# Mutating a nanobody against a Cytophagales HEAT repeat protein

A leucine near the end of the target's last helix stands out among its acidic neighbours, offering a binder both a greasy side chain and a backbone available for hydrogen bonding. The target is a HEAT repeat protein from Cytophagales, and the binder is a nanobody.

Target sequence: MSKDIQGLIHKMCDKDEAEAYVYADALANIGTEEVLNELLAILKSGDMDNAFLAARALSQLKDKEKALDEVLEVIHDKKNQHQNGGLVQMLGDFDLSEKFVDIFRIFLFGNFKASLFAKEYLDTVEFEISPRVLKKAEKHWKHYLNNSNPDDEEVKAKRVDAEEIIKEIRELLTD

Starting nanobody: QVQLVESGGGLVQPGRSLRLSCAASGYAVSKRTMAWYRQAPGKQRELVASITSRGFKNYADSVKGRFTISRDNGKNTVYLQMNSLKPEDTAVYYCNVKLTDYWGQGTQVTVSS

Backbone model:
């Protein structure tokens, strides 16, 4: 690891740093494959403040799409469920067209902030849908139905929205 | 009365591109799932691509990565961008409002040396 990159990472991850995002942006401006690999390691480190700063830098890279699966993995990790809303918001900087199942899962199972952004993506992103995508989406939909409280007002709203989306995908795939 | 009019077909060499248009009147393309089908001589009509009101898209395996369906709601028109055309793409292409009897009359695409 370059000494310059190591120094910027130390400053970005320093909790006493008042404007740590400045160092995230500096790393993004360097934009090398070394920077990408180091930011991916920080993203997965388990520290959500550092993960958010790493994702900020990753989202500015020319090769940012290489990081999308790793950002989604961190979002889906149950340990991060209550803290991941900022990462879900940052998904808007990526090409989500092939990630319908990931976004649908975030909508159903995410915290309030995460599910709000996921709903916005479900309404605006032109997802590519296949029969396999529908099959996976229906599995998660059934799980949600079996494990959610039908009397909860948030659950009621999610059920209406998810049912409409599933119906639309079925129409898309019917010949 | 609903009318769907396809255009943009023609004769092209393999590897070239065409853009098909489906202009709709009497019907809002933004409100329903729209589809492109194709039929080669002696074969059954097959689904090529479809797009929902939200913009969700589906493609036949044979055209995935080469064809792109899109929609311009202001022009009430659906498009099929066909790149890297192959002789097996030769067919009459039809626009359809999914799950209805509303079909265009078709536009011929011929891919040949």
């Amino acid at each position: 690891m370059s000494k310059d990159i190591q120094g910027l990472i130390h400053k970005m991850c320093d909790k006493d740093e008042a404007e740590a995002y400045v160092y995230a942006d500096a790393l993004a401006n360097i934009g090398t494959e070394e920077v990408l690999n180091e930011l991916l390691a920080i993203l997965k480190s388990g520290d959500m403040d550092n993960a958010f700063l790493a994702a900020r830098a990753l989202s500015q890279l020319k090769d940012k799409e290489k990081a999308l699966d790793e950002v989604l993995e961190v979002i889906h990790d149950k340990k991060n469920q209550h803290q991941n809303g900022g990462l879900v918001q940052m998904l808007g900087d990526f090409d989500l067209s092939e990630k319908f199942v990931d976004i649908f899962r975030i909508f159903l199972f995410g915290n309030f902030k995460a599910s709000l952004f996921a709903k916005e993506y479900l309404d605006t992103v032109e997802f590519e849908i296949s029969p396999r995508v529908l099959k996976k989406a229906e599995k998660h939909w059934k799980h949600y139905l079996n494990n959610s409280n039908p009397d909860d007002e948030e659950v009621k709203a999610k059920r209406v929205d998810a049912e409409e989306i599933i119906k639309e995908i079925r129409e898309l795939l019917t010949d | 009365q609903v009318q769907l009019v396809e255009s943009g077909g023609g004769l092209v060499q393999p590897g070239r591109s065409l853009r098909l248009s489906c202009a709709a009147s009497g019907y809002a393309v933004s409100k329903r799932t729209m589809a492109w089908y194709r039929q080669a001589p002696g074969k059954q009509r097959e689904l090529v691509a479809s797009i929902t009101s939200r913009g969700f898209k589906n493609y036949a395996d044979s055209v995935k990565g080469r064809f792109t369906i899109s929609r311009d709601n202001g022009k009430n028109t659906v498009y099929l961008q066909m790149n890297s055309l192959k002789p097996e793409d030769t067919a009459v292409y039809y626009c359809n409002v999914k799950l209805t009897d509303y079909w265009g009359q078709g536009t011929q695409v011929t891919v040949s040396s």

Every structure and outcome here is computed, and none is measured. Numbering is sequential along each chain and follows no antibody scheme.

That leucine is target L172. At the start, the nanobody's CDR2 lies against this helix and the target loop around F127, while CDR1 and CDR3 meet the helix near target E171.

## Trial 1: G55Y

Q: What happens when G55Y puts a large aromatic side chain into CDR2?

A: Predicted binding is essentially unchanged, so the starting design remains the running best. The glycine only grazes target E126 and F127, whereas the tyrosine rests against E126. There appears to be room for a ring, but little to gain from it.

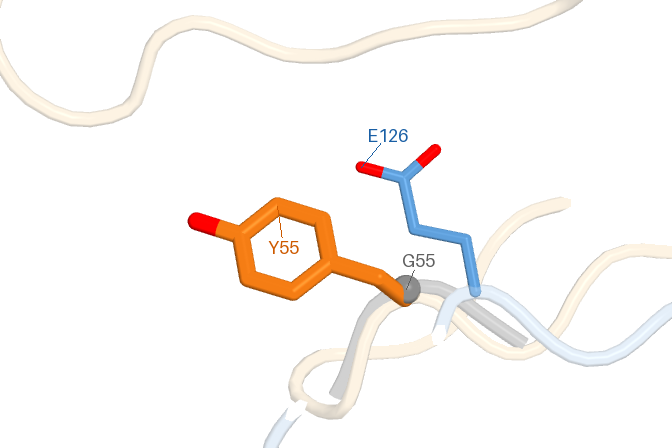
G55Y beside target E126, with the old residue in gray, the new in orange and the target in blue. Dashes in these pictures mark polar contacts in a single prediction; the text counts only contacts that most of the models share.

## Trial 2: N58M

Q: How does N58M, which trades a CDR2 amide for a flexible nonpolar chain, fare?

A: The modelled interface improves, and N58M is carried forward. The asparagine hydrogen-bonds to the backbone of target I129 and lies against target L172 and L173. Methionine gives up the bond and keeps the leucine contacts, so a better hydrophobic match probably outweighs the loss.

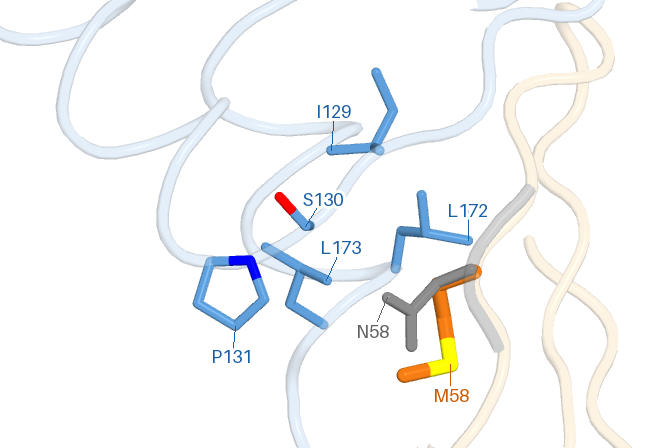
N58M with target I129, L172 and L173.

## Trial 3: K57V

Q: What follows when K57V replaces a CDR2 lysine with a short, branched residue?

A: Predicted binding is greatly reduced. Both residues make backbone-to-backbone hydrogen bonds with target F127 and I129, but only lysine lies along target E126 and forms a salt bridge with it. Valine touches target E128 instead, which apparently cannot make up for the lost charge pair.

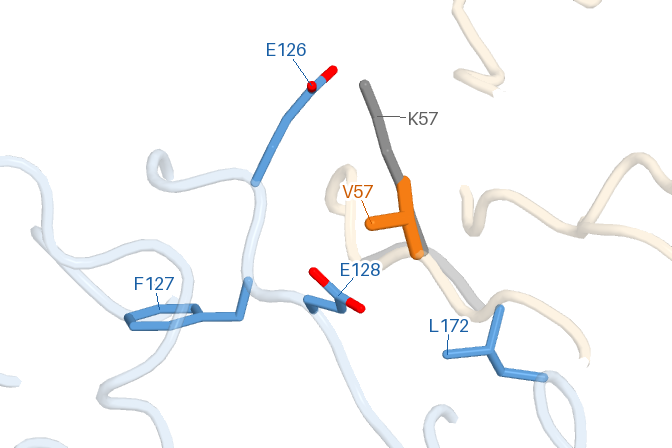
K57V with target E126, F127 and E128.

## Trial 4: K98V

Q: What does the same exchange do in CDR3, as K98V?

A: The modelled interface deteriorates sharply. The lysine hydrogen-bonds to the backbone of target E171, L172 and T174, and leans on T174. The valine variant cannot be placed reliably on the target, so its contacts are unknown, although a valine side chain cannot donate such bonds.

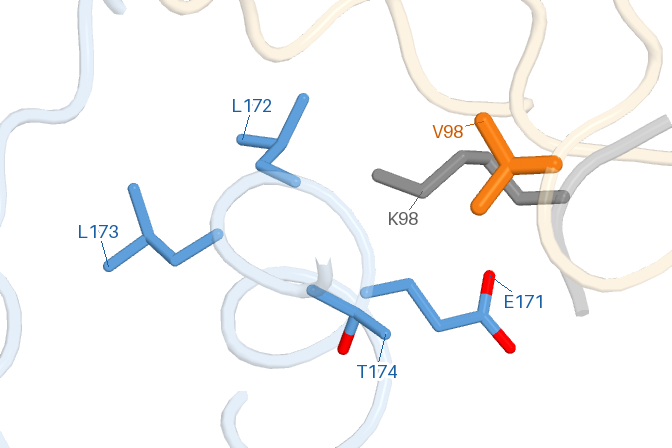
K98V with target E171 through T174.

## Trial 5: F56N

Q: How does the design respond to F56N, which makes a CDR2 aromatic position small and polar?

A: Predicted binding falls steeply. The phenylalanine nestles among target F100, F127, I129, I165 and I169. Asparagine reaches only F127 and I169, adding a hydrogen bond to the F127 backbone, while binder T52 and R54 lose hydrogen bonds to target E168. The ring likely fills a hydrophobic pocket and steadies the surrounding loop.

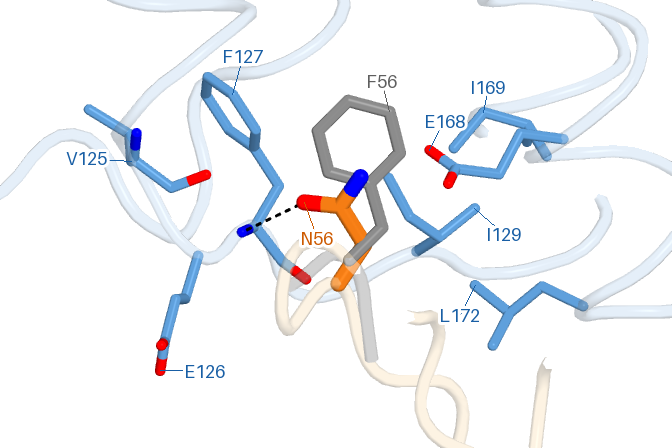
F56N with target F127, I129, E168 and I169.

## Trial 6: K98Y

Q: What is the effect of K98Y, which brings a hydroxyl-bearing ring to CDR3?

A: Predicted binding is greatly reduced. Tyrosine lies against target E171 and bonds to the T174 backbone, but lacks lysine's bonds to the E171 and L172 backbone. Binder S50 also loses its bond to target L172. A neutral hydroxyl seems a poor substitute for an ammonium group at a helix end, where carbonyl oxygens are exposed.

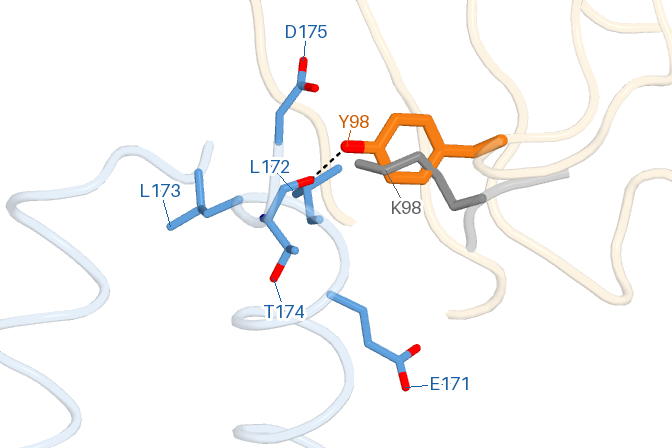
K98Y with target E171 through D175.

## Trial 7: L99F

Q: What comes of enlarging a hydrophobic CDR3 residue with L99F?

A: The modelled interface deteriorates. Phenylalanine touches target E171 and T174, just as leucine does. However, binder T33 loses its hold on E171, and binder S50 its bond to the target L172 backbone, suggesting that the extra bulk disturbs the fit nearby.

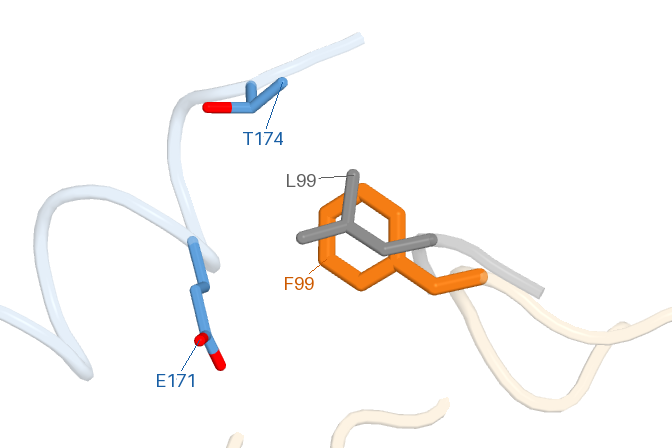
L99F with target E171 and T174.

## Trial 8: K98A

Q: What if K98A trims the CDR3 lysine to a methyl group?

A: There is a large drop in predicted binding. Alanine has no lasting contact with the target, so the bonds to the helix end disappear, and binder R54 loses its salt bridge with target E164. Since alanine is too small to crowd anything, the missing lysine interactions are the likely cause.

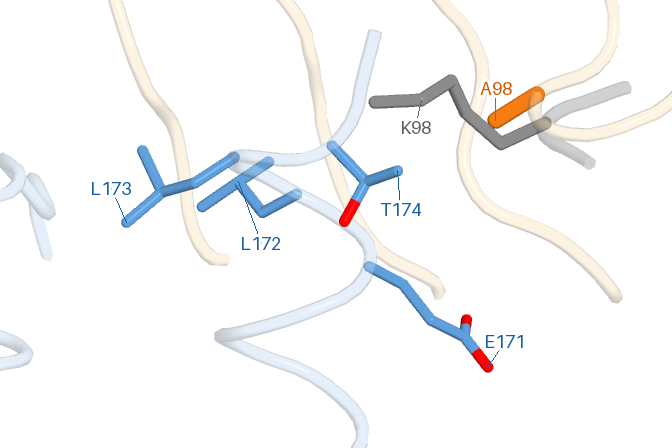
K98A with target E171 through T174.

## Trial 9: Y59K

Q: How does Y59K, which adds a positive charge to CDR2, turn out?

A: Predicted binding stays about level, and the running best keeps its tyrosine. The ring rests on target E128, whereas lysine only brushes it. Placing opposite charges near each other does not guarantee a salt bridge.

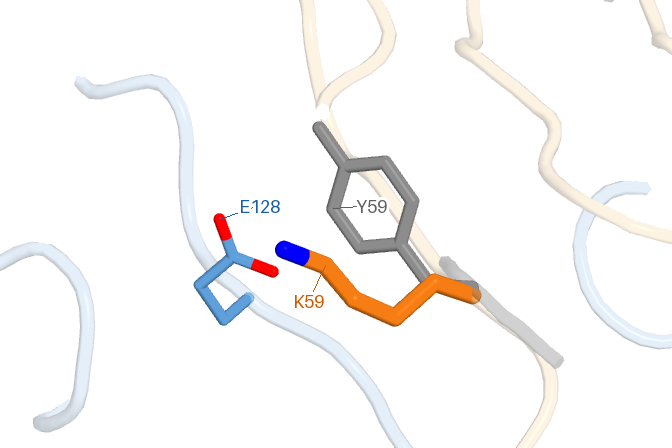
Y59K beside target E128.

## Trial 10: T33N

Q: What results when T33N swaps one polar CDR1 residue for another?

A: Predicted binding is reduced. Threonine hydrogen-bonds to target E171 and fits against E171 and L172, while asparagine hardly meets the helix. Binder K98 also loses its bonds to the backbone of those residues, so threonine may help seat the lysine.

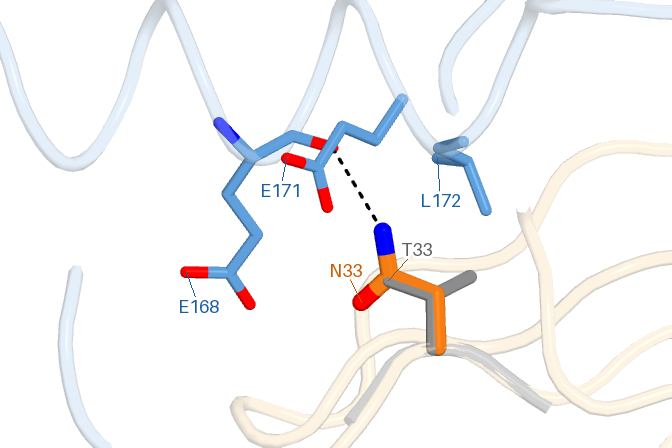
T33N with target E168, E171 and L172.

## Trial 11: S50K

Q: What happens when S50K puts a long, charged chain in place of a CDR2 serine?

A: The modelled interface deteriorates severely. Lysine keeps serine's hydrogen bond to the target L172 backbone, adding another to the T174 backbone and a salt bridge with D175. Yet binder T33 loses its contacts with target E171, and binder S53 its bond to target E168. Accommodating the longer chain probably costs more than its new contacts repay.

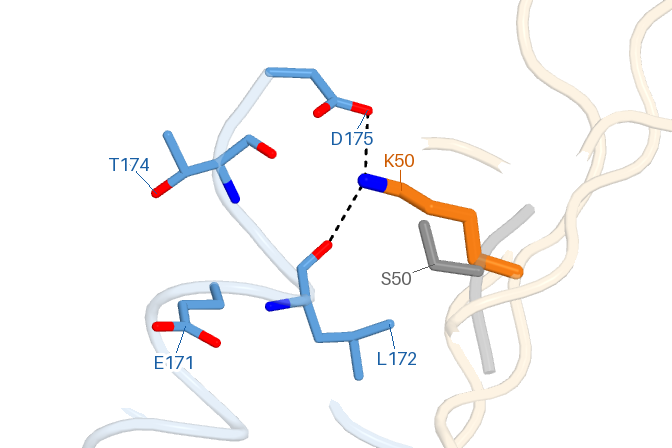
S50K with target E171, L172, T174 and D175.

## Trial 12: R54L

Q: How does R54L, which makes a charged CDR2 position hydrophobic, compare with the running best?

A: Predicted binding is much reduced. Arginine forms salt bridges with target D123, E164 and E168, despite the positive target K119 nearby. Leucine lies against E164, I165 and E168 and retains the backbone bond to E168, but cannot pair with their charges. This acidic cluster seems to need a positive partner.

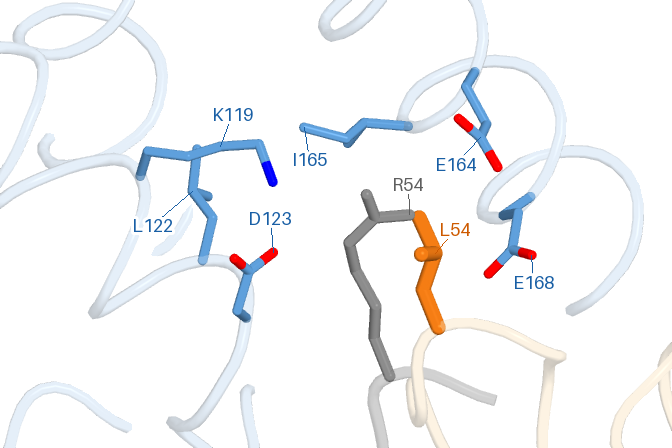
R54L with target K119, D123, E164, I165 and E168.

## Trial 13: L99S

Q: What does L99S do by making a CDR3 residue small and polar?

A: Predicted binding is about the same, and leucine stays in the running best. Serine gives up the packing against target E171 and T174, merely skimming E171. Together with L99F, this suggests that the position tolerates losing bulk better than gaining it.

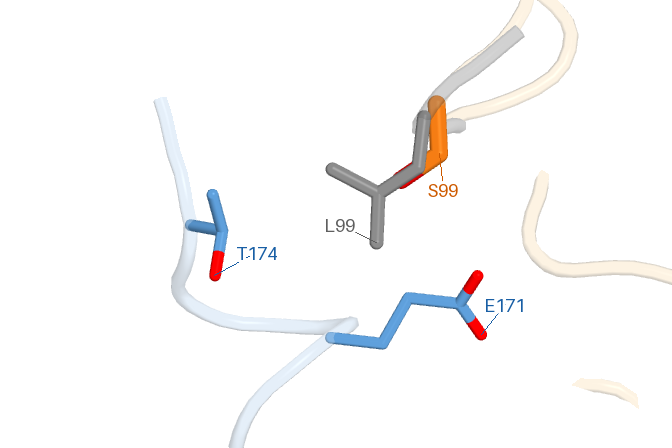
L99S with target E171 and T174.

## Trial 14: T52S

Q: What follows when T52S removes a methyl group from CDR2?

A: Predicted binding is improved, and T52S joins N58M in the running best. Serine preserves the hydrogen bond and packing with target E168 but drops threonine's contact with target L172. The contacts do not explain the gain, though relief of crowding is possible.

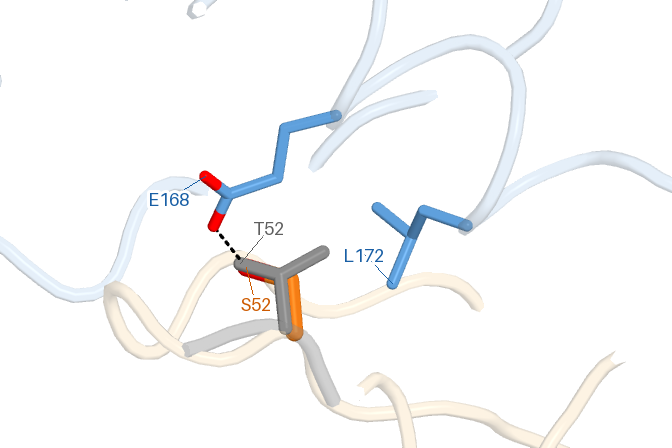
T52S with target E168 and L172.

## Trial 15: K98I

Q: How does K98I, a branched hydrocarbon in CDR3, fare in this new background?

A: Predicted binding is greatly reduced, and no dependable binding arrangement emerges. Isoleucine's side chain cannot supply lysine's bonds to the backbone of target E171, L172 and T174, a likely cause that also fits the other replacements here.

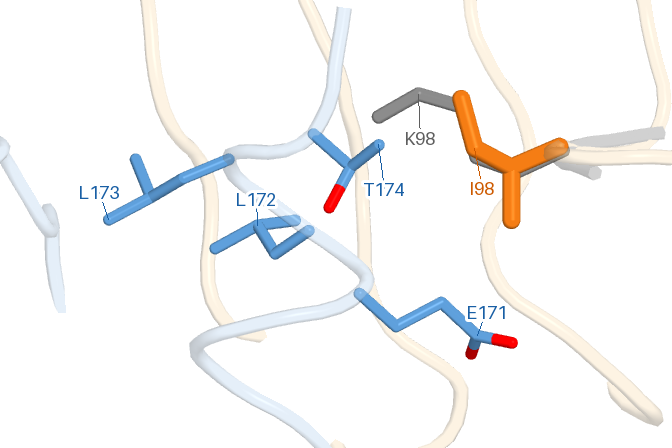
K98I laid onto the earlier design's pose, with target E171 through T174.

## The final design and what the target wants

The best design overall is N58M/T52S. Its predicted binding is greatly improved over the start, and its interface is modelled with confidence.

Final nanobody: QVQLVESGGGLVQPGRSLRLSCAASGYAVSKRTMAWYRQAPGKQRELVASISSRGFKMYADSVKGRFTISRDNGKNTVYLQMNSLKPEDTAVYYCNVKLTDYWGQGTQVTVSS

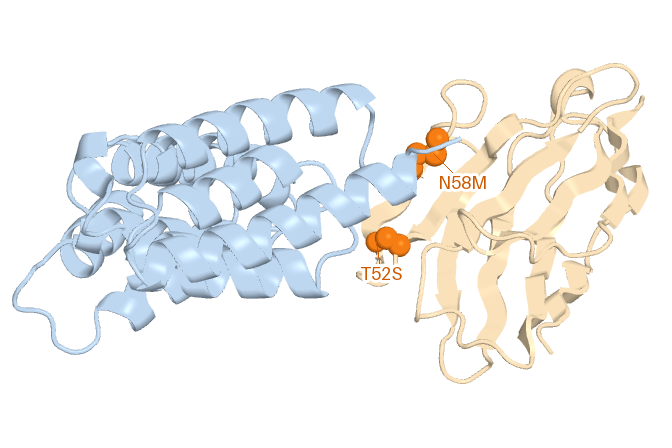
The whole final complex, with the target in pale blue, the binder in pale orange and the N58M/T52S side chains as orange spheres.

The predictions favor a hydrophobic anchor surrounded by well-placed positive charges. Binder F56 supplies an aromatic ring for the pocket between the target's loop and helix. Binder R54 pairs with the acidic cluster of target D123, E164 and E168, binder K57 pairs with target E126, and binder K98 donates hydrogen bonds to the backbone at the helix end.

Around these, the models prefer methionine at binder position 58, against target L172 and L173, and small hydroxyl-bearing residues at binder T33, S50 and S52. Binder positions 55 and 59 tolerate the mutations tried, and position 99 accepts a smaller residue. The predictions argue against removing the anchor or those charges, and against adding bulk at binder positions 33, 50 and 99, where larger side chains come with lost hydrogen bonds elsewhere.